# Substitutions in a helical minibinder against PyrR

A phenylalanine sits among lysines and a glutamate on one helix of the bifunctional protein PyrR from Bacteria candidate phyla, an aromatic ring in charged surroundings. The rest of the site consists mostly of loops that mix charged and nonpolar side chains.

Target sequence: MKKRSLILNEKDISKIIDSMVSSIVEDEKELKNLAFIGIIKRGDIIAKRVAERIFKLKNIEIPIGKIDINLYRDDLSLIDYQPLVRSTEVLFDINDKVVYLFDDVFFTGRTIRSALVEILDIGRPKMIKLFVLVDRKSRELPIRPDFSGIELEIPKRDNINVFLKEIDGKDVVEKEEN

Starting binder, 71 residues: SSFSDLEKYTINELLDVIYGLLMRVEISKEEKDKIKSIAREIKKNPKDDEEAKKILREIIKELRKKLREQQ

Computed backbone of the complex, before any changes:
Amino acid sequence: MKKRSLILNEKDISKIIDSMVSSIVEDEKELKNLAFIGIIKRGDIIAKRVAERIFKLKNIEIPIGKIDINLYRDDLSLIDYQPLVRSTEVLFDINDKVVYLFDDVFFTGRTIRSALVEILDIGRPKMIKLFVLVDRKSRELPIRPDFSGIELEIPKRDNINVFLKEIDGKDVVEKEEN
Amino acid sequence: SSFSDLEKYTINELLDVIYGLLMRVEISKEEKDKIKSIAREIKKNPKDDEEAKKILREIIKELRKKLREQQ
């Protein structure tokens, strides 16, 4: 029997988005030199929400891209793999920009490593910063977020499920025990 | 923002604005693709910078208008 526990409600998520905004605008002297990239499916939504709030505060539009992480692409034997649908879309120049990479949950770091490989194939940013909603404190690589909304220490077998209104109809973060 | 804040922007800065707006605006894929095609052509074929900037600023004006209307 699976048990589910509420971790973050809509108000909590909104406050974390505000904190991400505050962190970015306080740290960055020139907002025009920023670019946002979100990991599909929920990292791109988080990036859009942060960019929208920065626009409302500072009247600056930050370019936003999205990356589709496909672990099969790390294996050269999959070059002819037809089912892969590339949803990655980064149409702006990232050279010499400070790139903010967004994801919903930071787990082992392996998803982020794949995203970093894709970004560095696209260009040479001045810097990449990692912002996540939830850090599971279960990293297996020397990679960690520059910003985490919350940190949770939970068993690896358990799930963190992030729901966002744009695709799930609600703003909720749940823990699911297995 | 107004046209006056964009007058000092380079072509690349104007393109950055467009790519921020395109991810947030609710317009058809066909309309987005048309704008992306114009933006790509301007970047590939640098001509009279002021004419290119005028085209990009008009696109930004229209996208900002649509974004305000949906919110």

All structures and binding effects described here come from computational prediction, and none has been measured in an experiment. Each mutant is made from, and compared with, the template, meaning the best design up to that point.

At the start, binder helix 2 supplies most of the interface, lying against target Glu61, Pro63 and Ile64. Binder helix 3 reaches target Glu89 and Leu91, while helix 4 forms a salt bridge to Glu61.

## Helix 2 and its neighbouring helices

Asp16Pro/Leu21Ala/Arg64Lys comes out far behind in the prediction and is dropped. In the template, binder Asp16 rests on target Pro63 and pairs with Lys97, while binder Leu21 and Arg64 both meet target Glu61. The mutant cannot be placed reliably, so its contacts are unknown. Proline removes a charge and may distort helix 2, but its effect cannot be separated from the other changes.

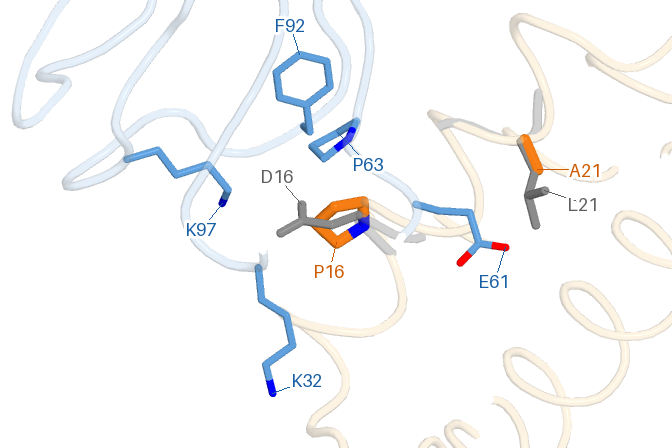
Asp16Pro and Leu21Ala overlaid on the template's pose, with old side chains in gray, new ones in orange, and target Lys32, Glu61, Pro63, Phe92 and Lys97 in blue. These views use one predicted model apiece and draw its polar contacts as dashes; a bond that most other predictions lack is treated as absent in the text.

With Arg24Met/Lys43Arg, predicted affinity increases. On helix 2, Arg24 lies against target Ile64 and forms a salt bridge with Glu52; Met24 gives up that charge pair and lies against Glu52 and Phe55. A flexible, nonpolar chain plausibly suits the aromatic ring. On helix 3, Lys43 only grazes target Asp93, whereas Arg43 hydrogen bonds to the Leu91 backbone and contacts Phe92 and Asp93. Binder Tyr19 also picks up target Pro63, and binder Leu67 reaches Phe55. Either substitution could account for the gain, and both enter the template.

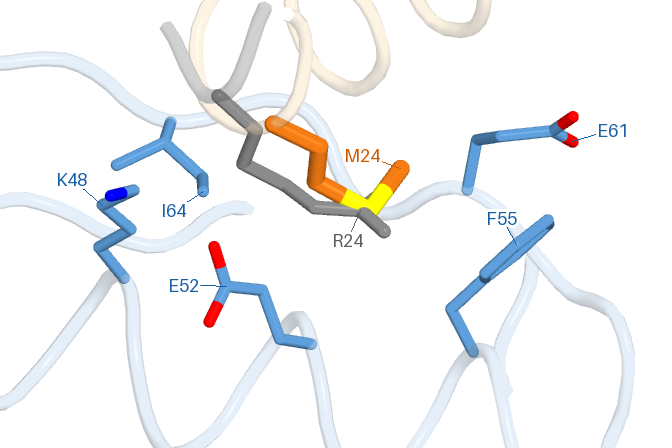
Arg24Met with target Lys48, Glu52, Phe55, Glu61 and Ile64.

Glu51Lys leaves predicted affinity about level and is not kept. This helix 4 position has no lasting contact with the target in either form, which probably explains why reversing its charge matters so little.

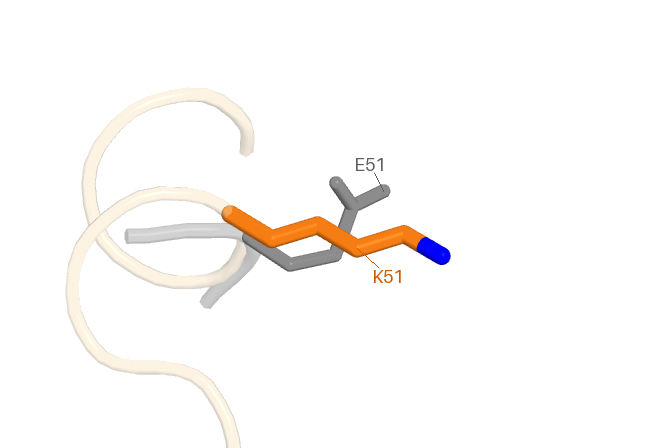
Glu51Lys, with no target residue near enough to show.

Met24Ser is predicted to impair binding severely, so methionine stays. Binder Met24 covers target Glu52 and Phe55, and with serine there is no dependable binding arrangement. Since both arginine and methionine support an interface, the position appears to need a side chain long enough to reach the target helix.

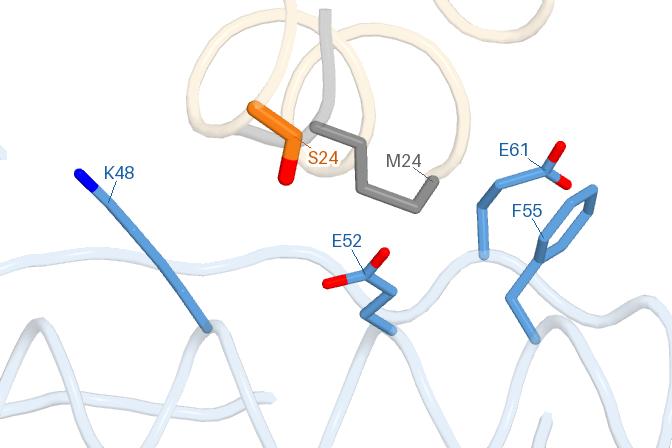
Met24Ser with target Lys48, Glu52, Phe55 and Glu61.

Tyr9Asp/Tyr19Val is far inferior by the score and is discarded. In the binder loop before helix 2, Asp9 turns a glancing contact with target Lys32 into a salt bridge. Val19 keeps the tyrosine's target partners, Pro63, Leu91 and Phe92. Binder Ser2 and Phe3 even gain contacts with target Asn59, and Phe3 with Phe55. These contacts do not explain the loss. Valine may fill the nonpolar patch less fully than an aromatic ring, but neither substitution is tested alone.

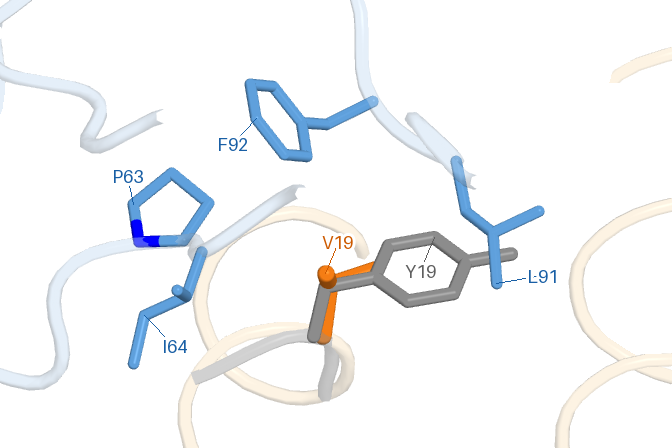
Tyr19Val with target Pro63, Ile64, Leu91 and Phe92.

Predicted affinity decreases sharply for Asn12Gln/Gly20Ala, and the template stands. On helix 2, Asn12 brushes target Asp93, and Gly20 skims the target stretch from Glu61 to Ile64. The mutant has no trustworthy placement. Glycine may permit a close approach that even a methyl group obstructs, although Gln12 could also contribute.

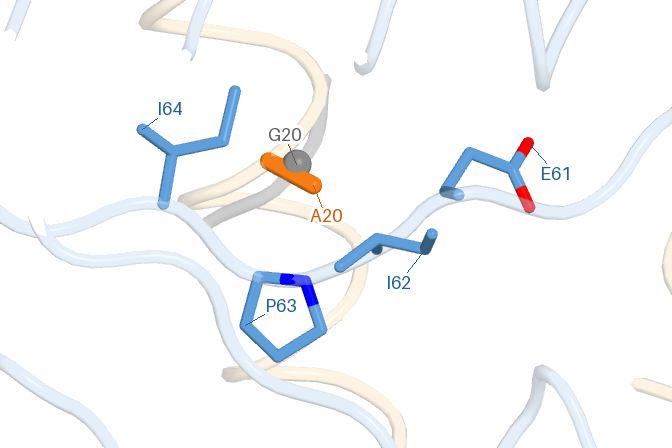
Gly20Ala with target Glu61, Ile62, Pro63 and Ile64.

## The target helix and the Glu61 and Leu91 loops

Met23Gln/Arg40Gln/Leu67Phe comes out ahead in the prediction. On helix 2, Gln23 keeps methionine's contact with target Ile64 and also lies along Lys48, hydrogen bonding to it. An amide seems well suited to this border between nonpolar and charged surface. On helix 3, Arg40 hardly reaches target Leu91, while Gln40 rests against it and hydrogen bonds to its backbone.

On helix 4, Phe67 retains leucine's contact with target Phe55 and extends to Glu52, bringing ring against ring. Binder Gln71 gains a hydrogen bond to target Lys56, while binder Tyr19 and Arg43 lose their packing with target Pro63 and Asp93, respectively. All three substitutions are carried forward, with their separate contributions unresolved.

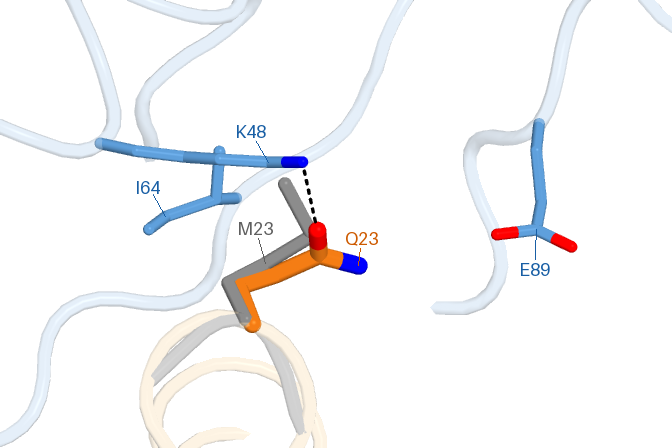
Met23Gln with target Lys48, Ile64 and Glu89.

Asn12Asp/Arg64Asp is predicted to impair binding greatly and is rejected. In the template, binder Asn12 sits at the edge of target Asp93, and binder Arg64 forms a salt bridge with target Glu61. The mutant yields no reliable complex. Each substitution puts a carboxylate near another, so repulsion is a likely cause, together with the loss of the salt bridge.

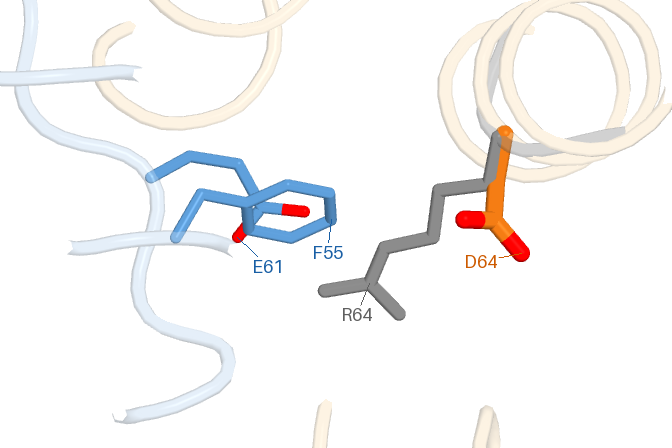
Arg64Asp overlaid on the template's pose, with target Phe55 and Glu61.

Phe3Gln/Lys36Tyr is inferior by the score and is not adopted. Position 3, on helix 1, has no stable target contact before or after. On helix 3, Tyr36 still touches target Leu91 but lacks lysine's salt bridge to Glu89, and binder Gln40 stops packing against Leu91. The missing charge pair is the most evident explanation, though losing Phe3 might also affect the binder's own fold.

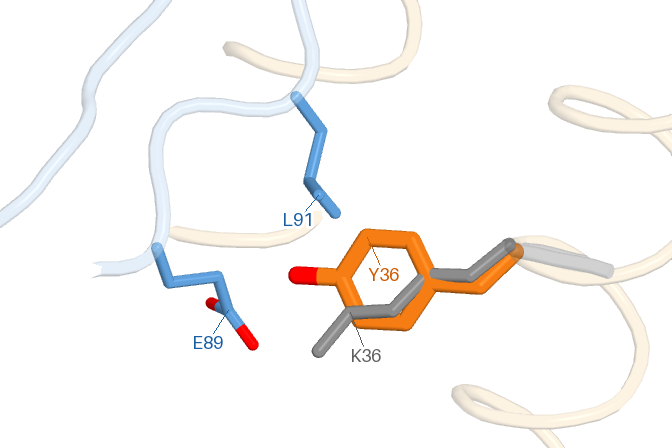
Lys36Tyr with target Glu89 and Leu91.

Val17Ser is predicted to improve binding and becomes the new template. Valine on helix 2 simply leans on target Glu61; serine keeps that contact and adds a hydrogen bond. A hydroxyl is probably a better neighbour for the carboxylate than methyl groups are. Nearby packing also shifts: binder Glu13, Arg64 and Phe67 settle against target Lys32, Phe55 and Lys56, respectively, while binder Gln40 loses its packing with Leu91. Here the gain belongs to a single substitution.

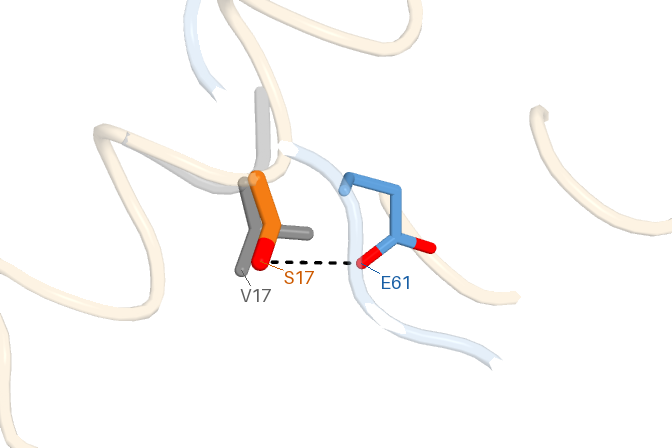
Val17Ser with target Glu61.

## The Lys32 and Asn59 edges and positions behind the interface

Lys8Glu/Ile11Leu/Glu13Gln comes out about even in the prediction, leaving the template unchanged. Binder positions 8 and 11 make no persistent target contact in either version. On helix 2, Gln13 stays against target Lys32 but loses glutamate's salt bridge, suggesting that this pair contributes little.

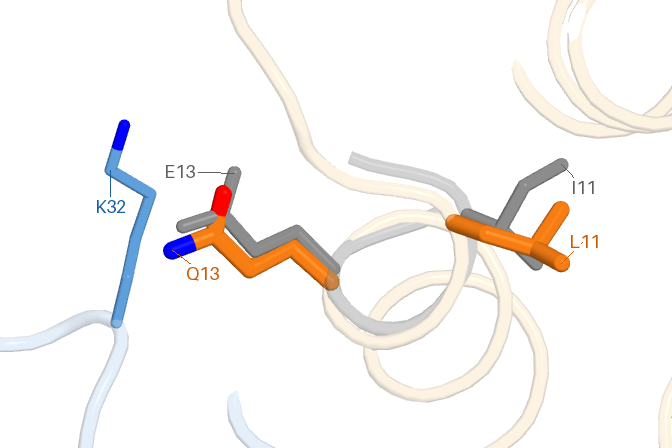
Glu13Gln and Ile11Leu with target Lys32.

Ile18Val/Ser28Pro/Glu62Tyr is roughly equivalent by the score and is not retained. These binder positions, in helix 2, a loop and helix 4, engage the target neither before nor after. Proline is apparently tolerated in this loop, where it has no helix to interrupt.

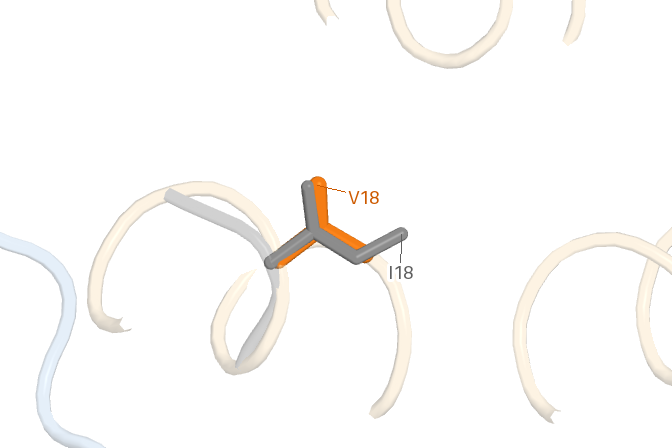
Ile18Val, with no target residue within drawing range.

Glu13Gln alone makes no appreciable difference to predicted affinity, and glutamate stays. The salt bridge and packing with target Lys32 dwindle to a faint contact. Water may compete effectively for these charges, leaving little net benefit from pairing them.

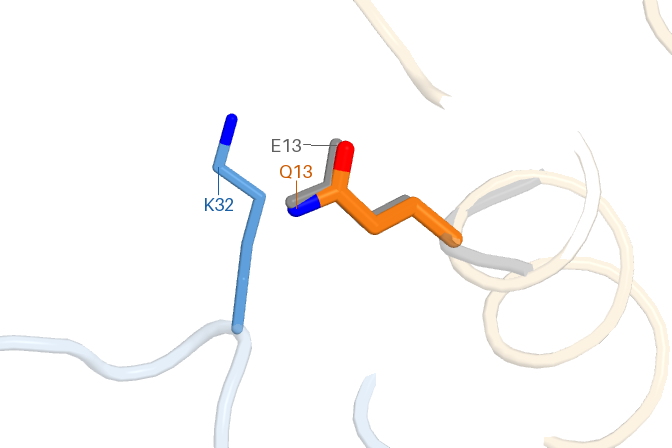
Glu13Gln with target Lys32.

For Asp5Glu/Ile60Val, the prediction is about the same as for the template, which is kept. Binder position 5 on helix 1 still grazes target Asn59, and position 60 on helix 4 still grazes Glu61. Binder Leu21 gains a contact with target Phe55, without evident benefit.

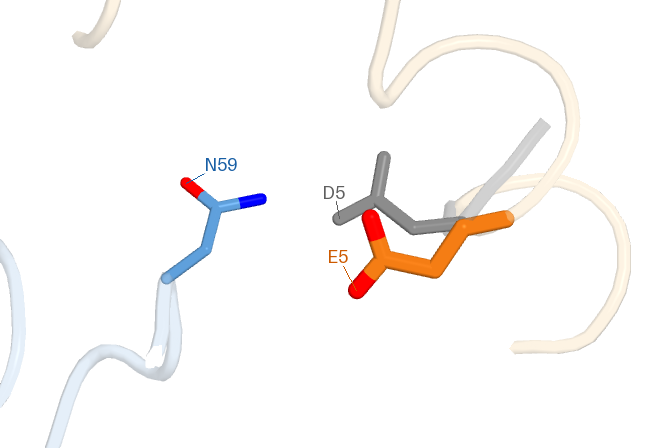
Asp5Glu with target Asn59.

Ile18Val/Lys47Gly roughly ties with the template by the score and is set aside. Neither the helix 2 position nor the binder loop position holds a target contact, with the old side chains or the new.

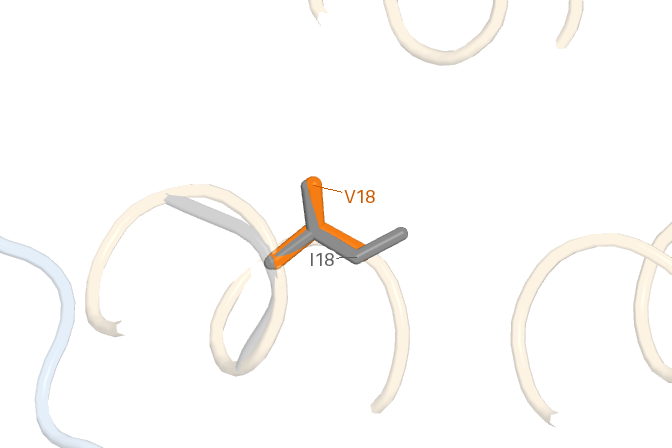
Ile18Val, with no target residue close enough to appear.

Ile18Val by itself leaves predicted binding essentially unchanged, so isoleucine remains. Neither residue steadily touches the target, and the binder seems to accommodate the loss of a methyl group.

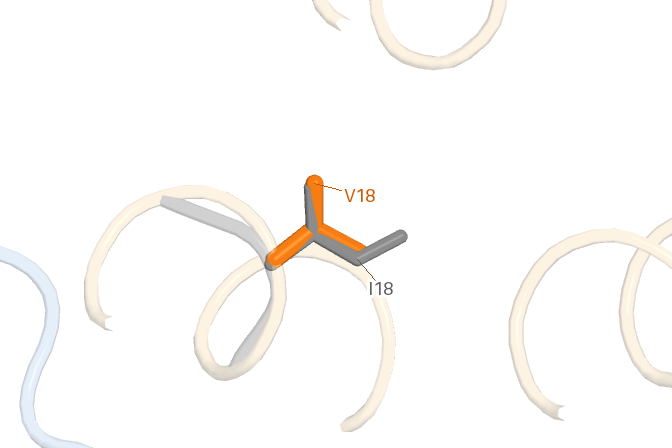
Ile18Val, shown without target residues because none lies nearby.

Predicted affinity holds about steady with Asp5Glu/Glu13Gln, which is not carried forward. Binder Glu5, like aspartate, only brushes target Asn59, and binder Gln13 trades the Lys32 salt bridge for a marginal contact. This agrees with the result for Glu13Gln alone.

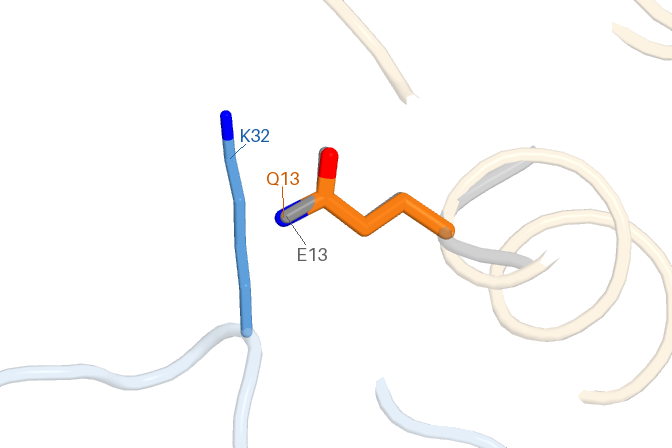
Glu13Gln beside target Lys32.

Ile60Val alone comes out about level in the prediction and is not kept. Both side chains scarcely reach target Glu61. The contact between binder Leu21 and target Phe55 appears again, which ties it to the smaller residue at position 60, but it brings no clear advantage.

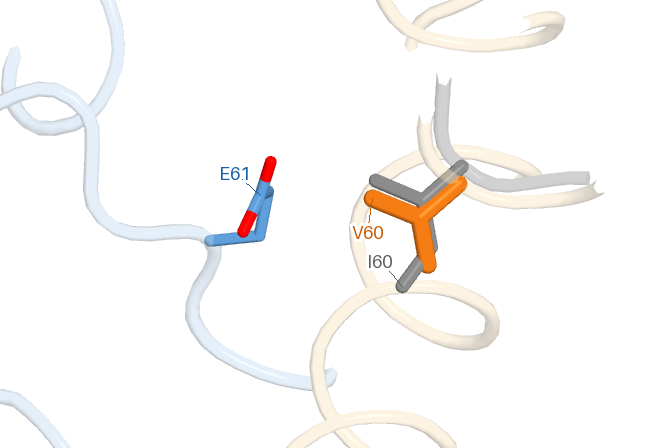
Ile60Val with target Glu61.

## The whole interface

The best design carries Val17Ser/Met23Gln/Arg24Met/Arg40Gln/Lys43Arg/Leu67Phe. It is far superior to the starting binder by the score, and its interface is predicted with confidence.

Final sequence: SSFSDLEKYTINELLDSIYGLLQMVEISKEEKDKIKSIAQEIRKNPKDDEEAKKILREIIKELRKKFREQQ

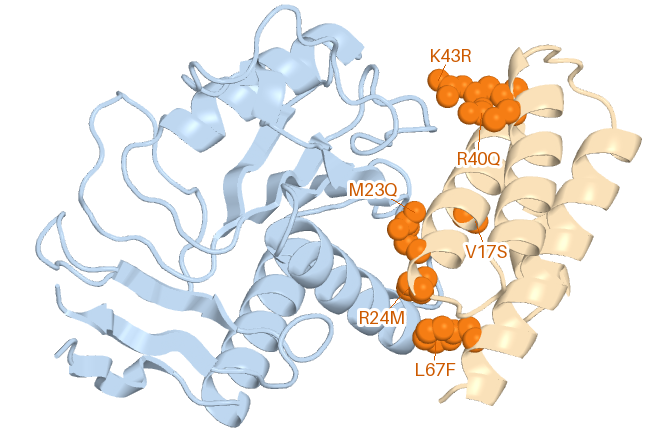
The final complex, with the target in pale blue, the binder in pale orange and side chains that differ from the start as orange spheres.

The predictions favor a binder that covers target Phe55 with long or aromatic side chains, here Met24 and Phe67, and meets target Glu61 with a small hydrogen bond donor, Ser17, and a positive charge, Arg64. Along helix 2, the favored design places Gln23 between target Lys48 and Ile64, Tyr19 on Leu91 and Phe92, and Asp16 opposite Lys97. From helix 3, Lys36 pairs with target Glu89, and Arg43 hydrogen bonds to the Leu91 backbone. The preferences at binder positions 17 and 24 rest on single substitutions; the others are inferred from combined changes.

The predictions disfavor shortening binder position 24 to serine. With less certainty, they also argue against proline within helix 2, enlarging Gly20, shrinking Tyr19, removing the charge of Lys36, and placing acids opposite target Glu61 or Asp93. The salt bridge to target Lys32 appears dispensable, and conservative changes at the fringe of the interface leave predicted binding much as it is.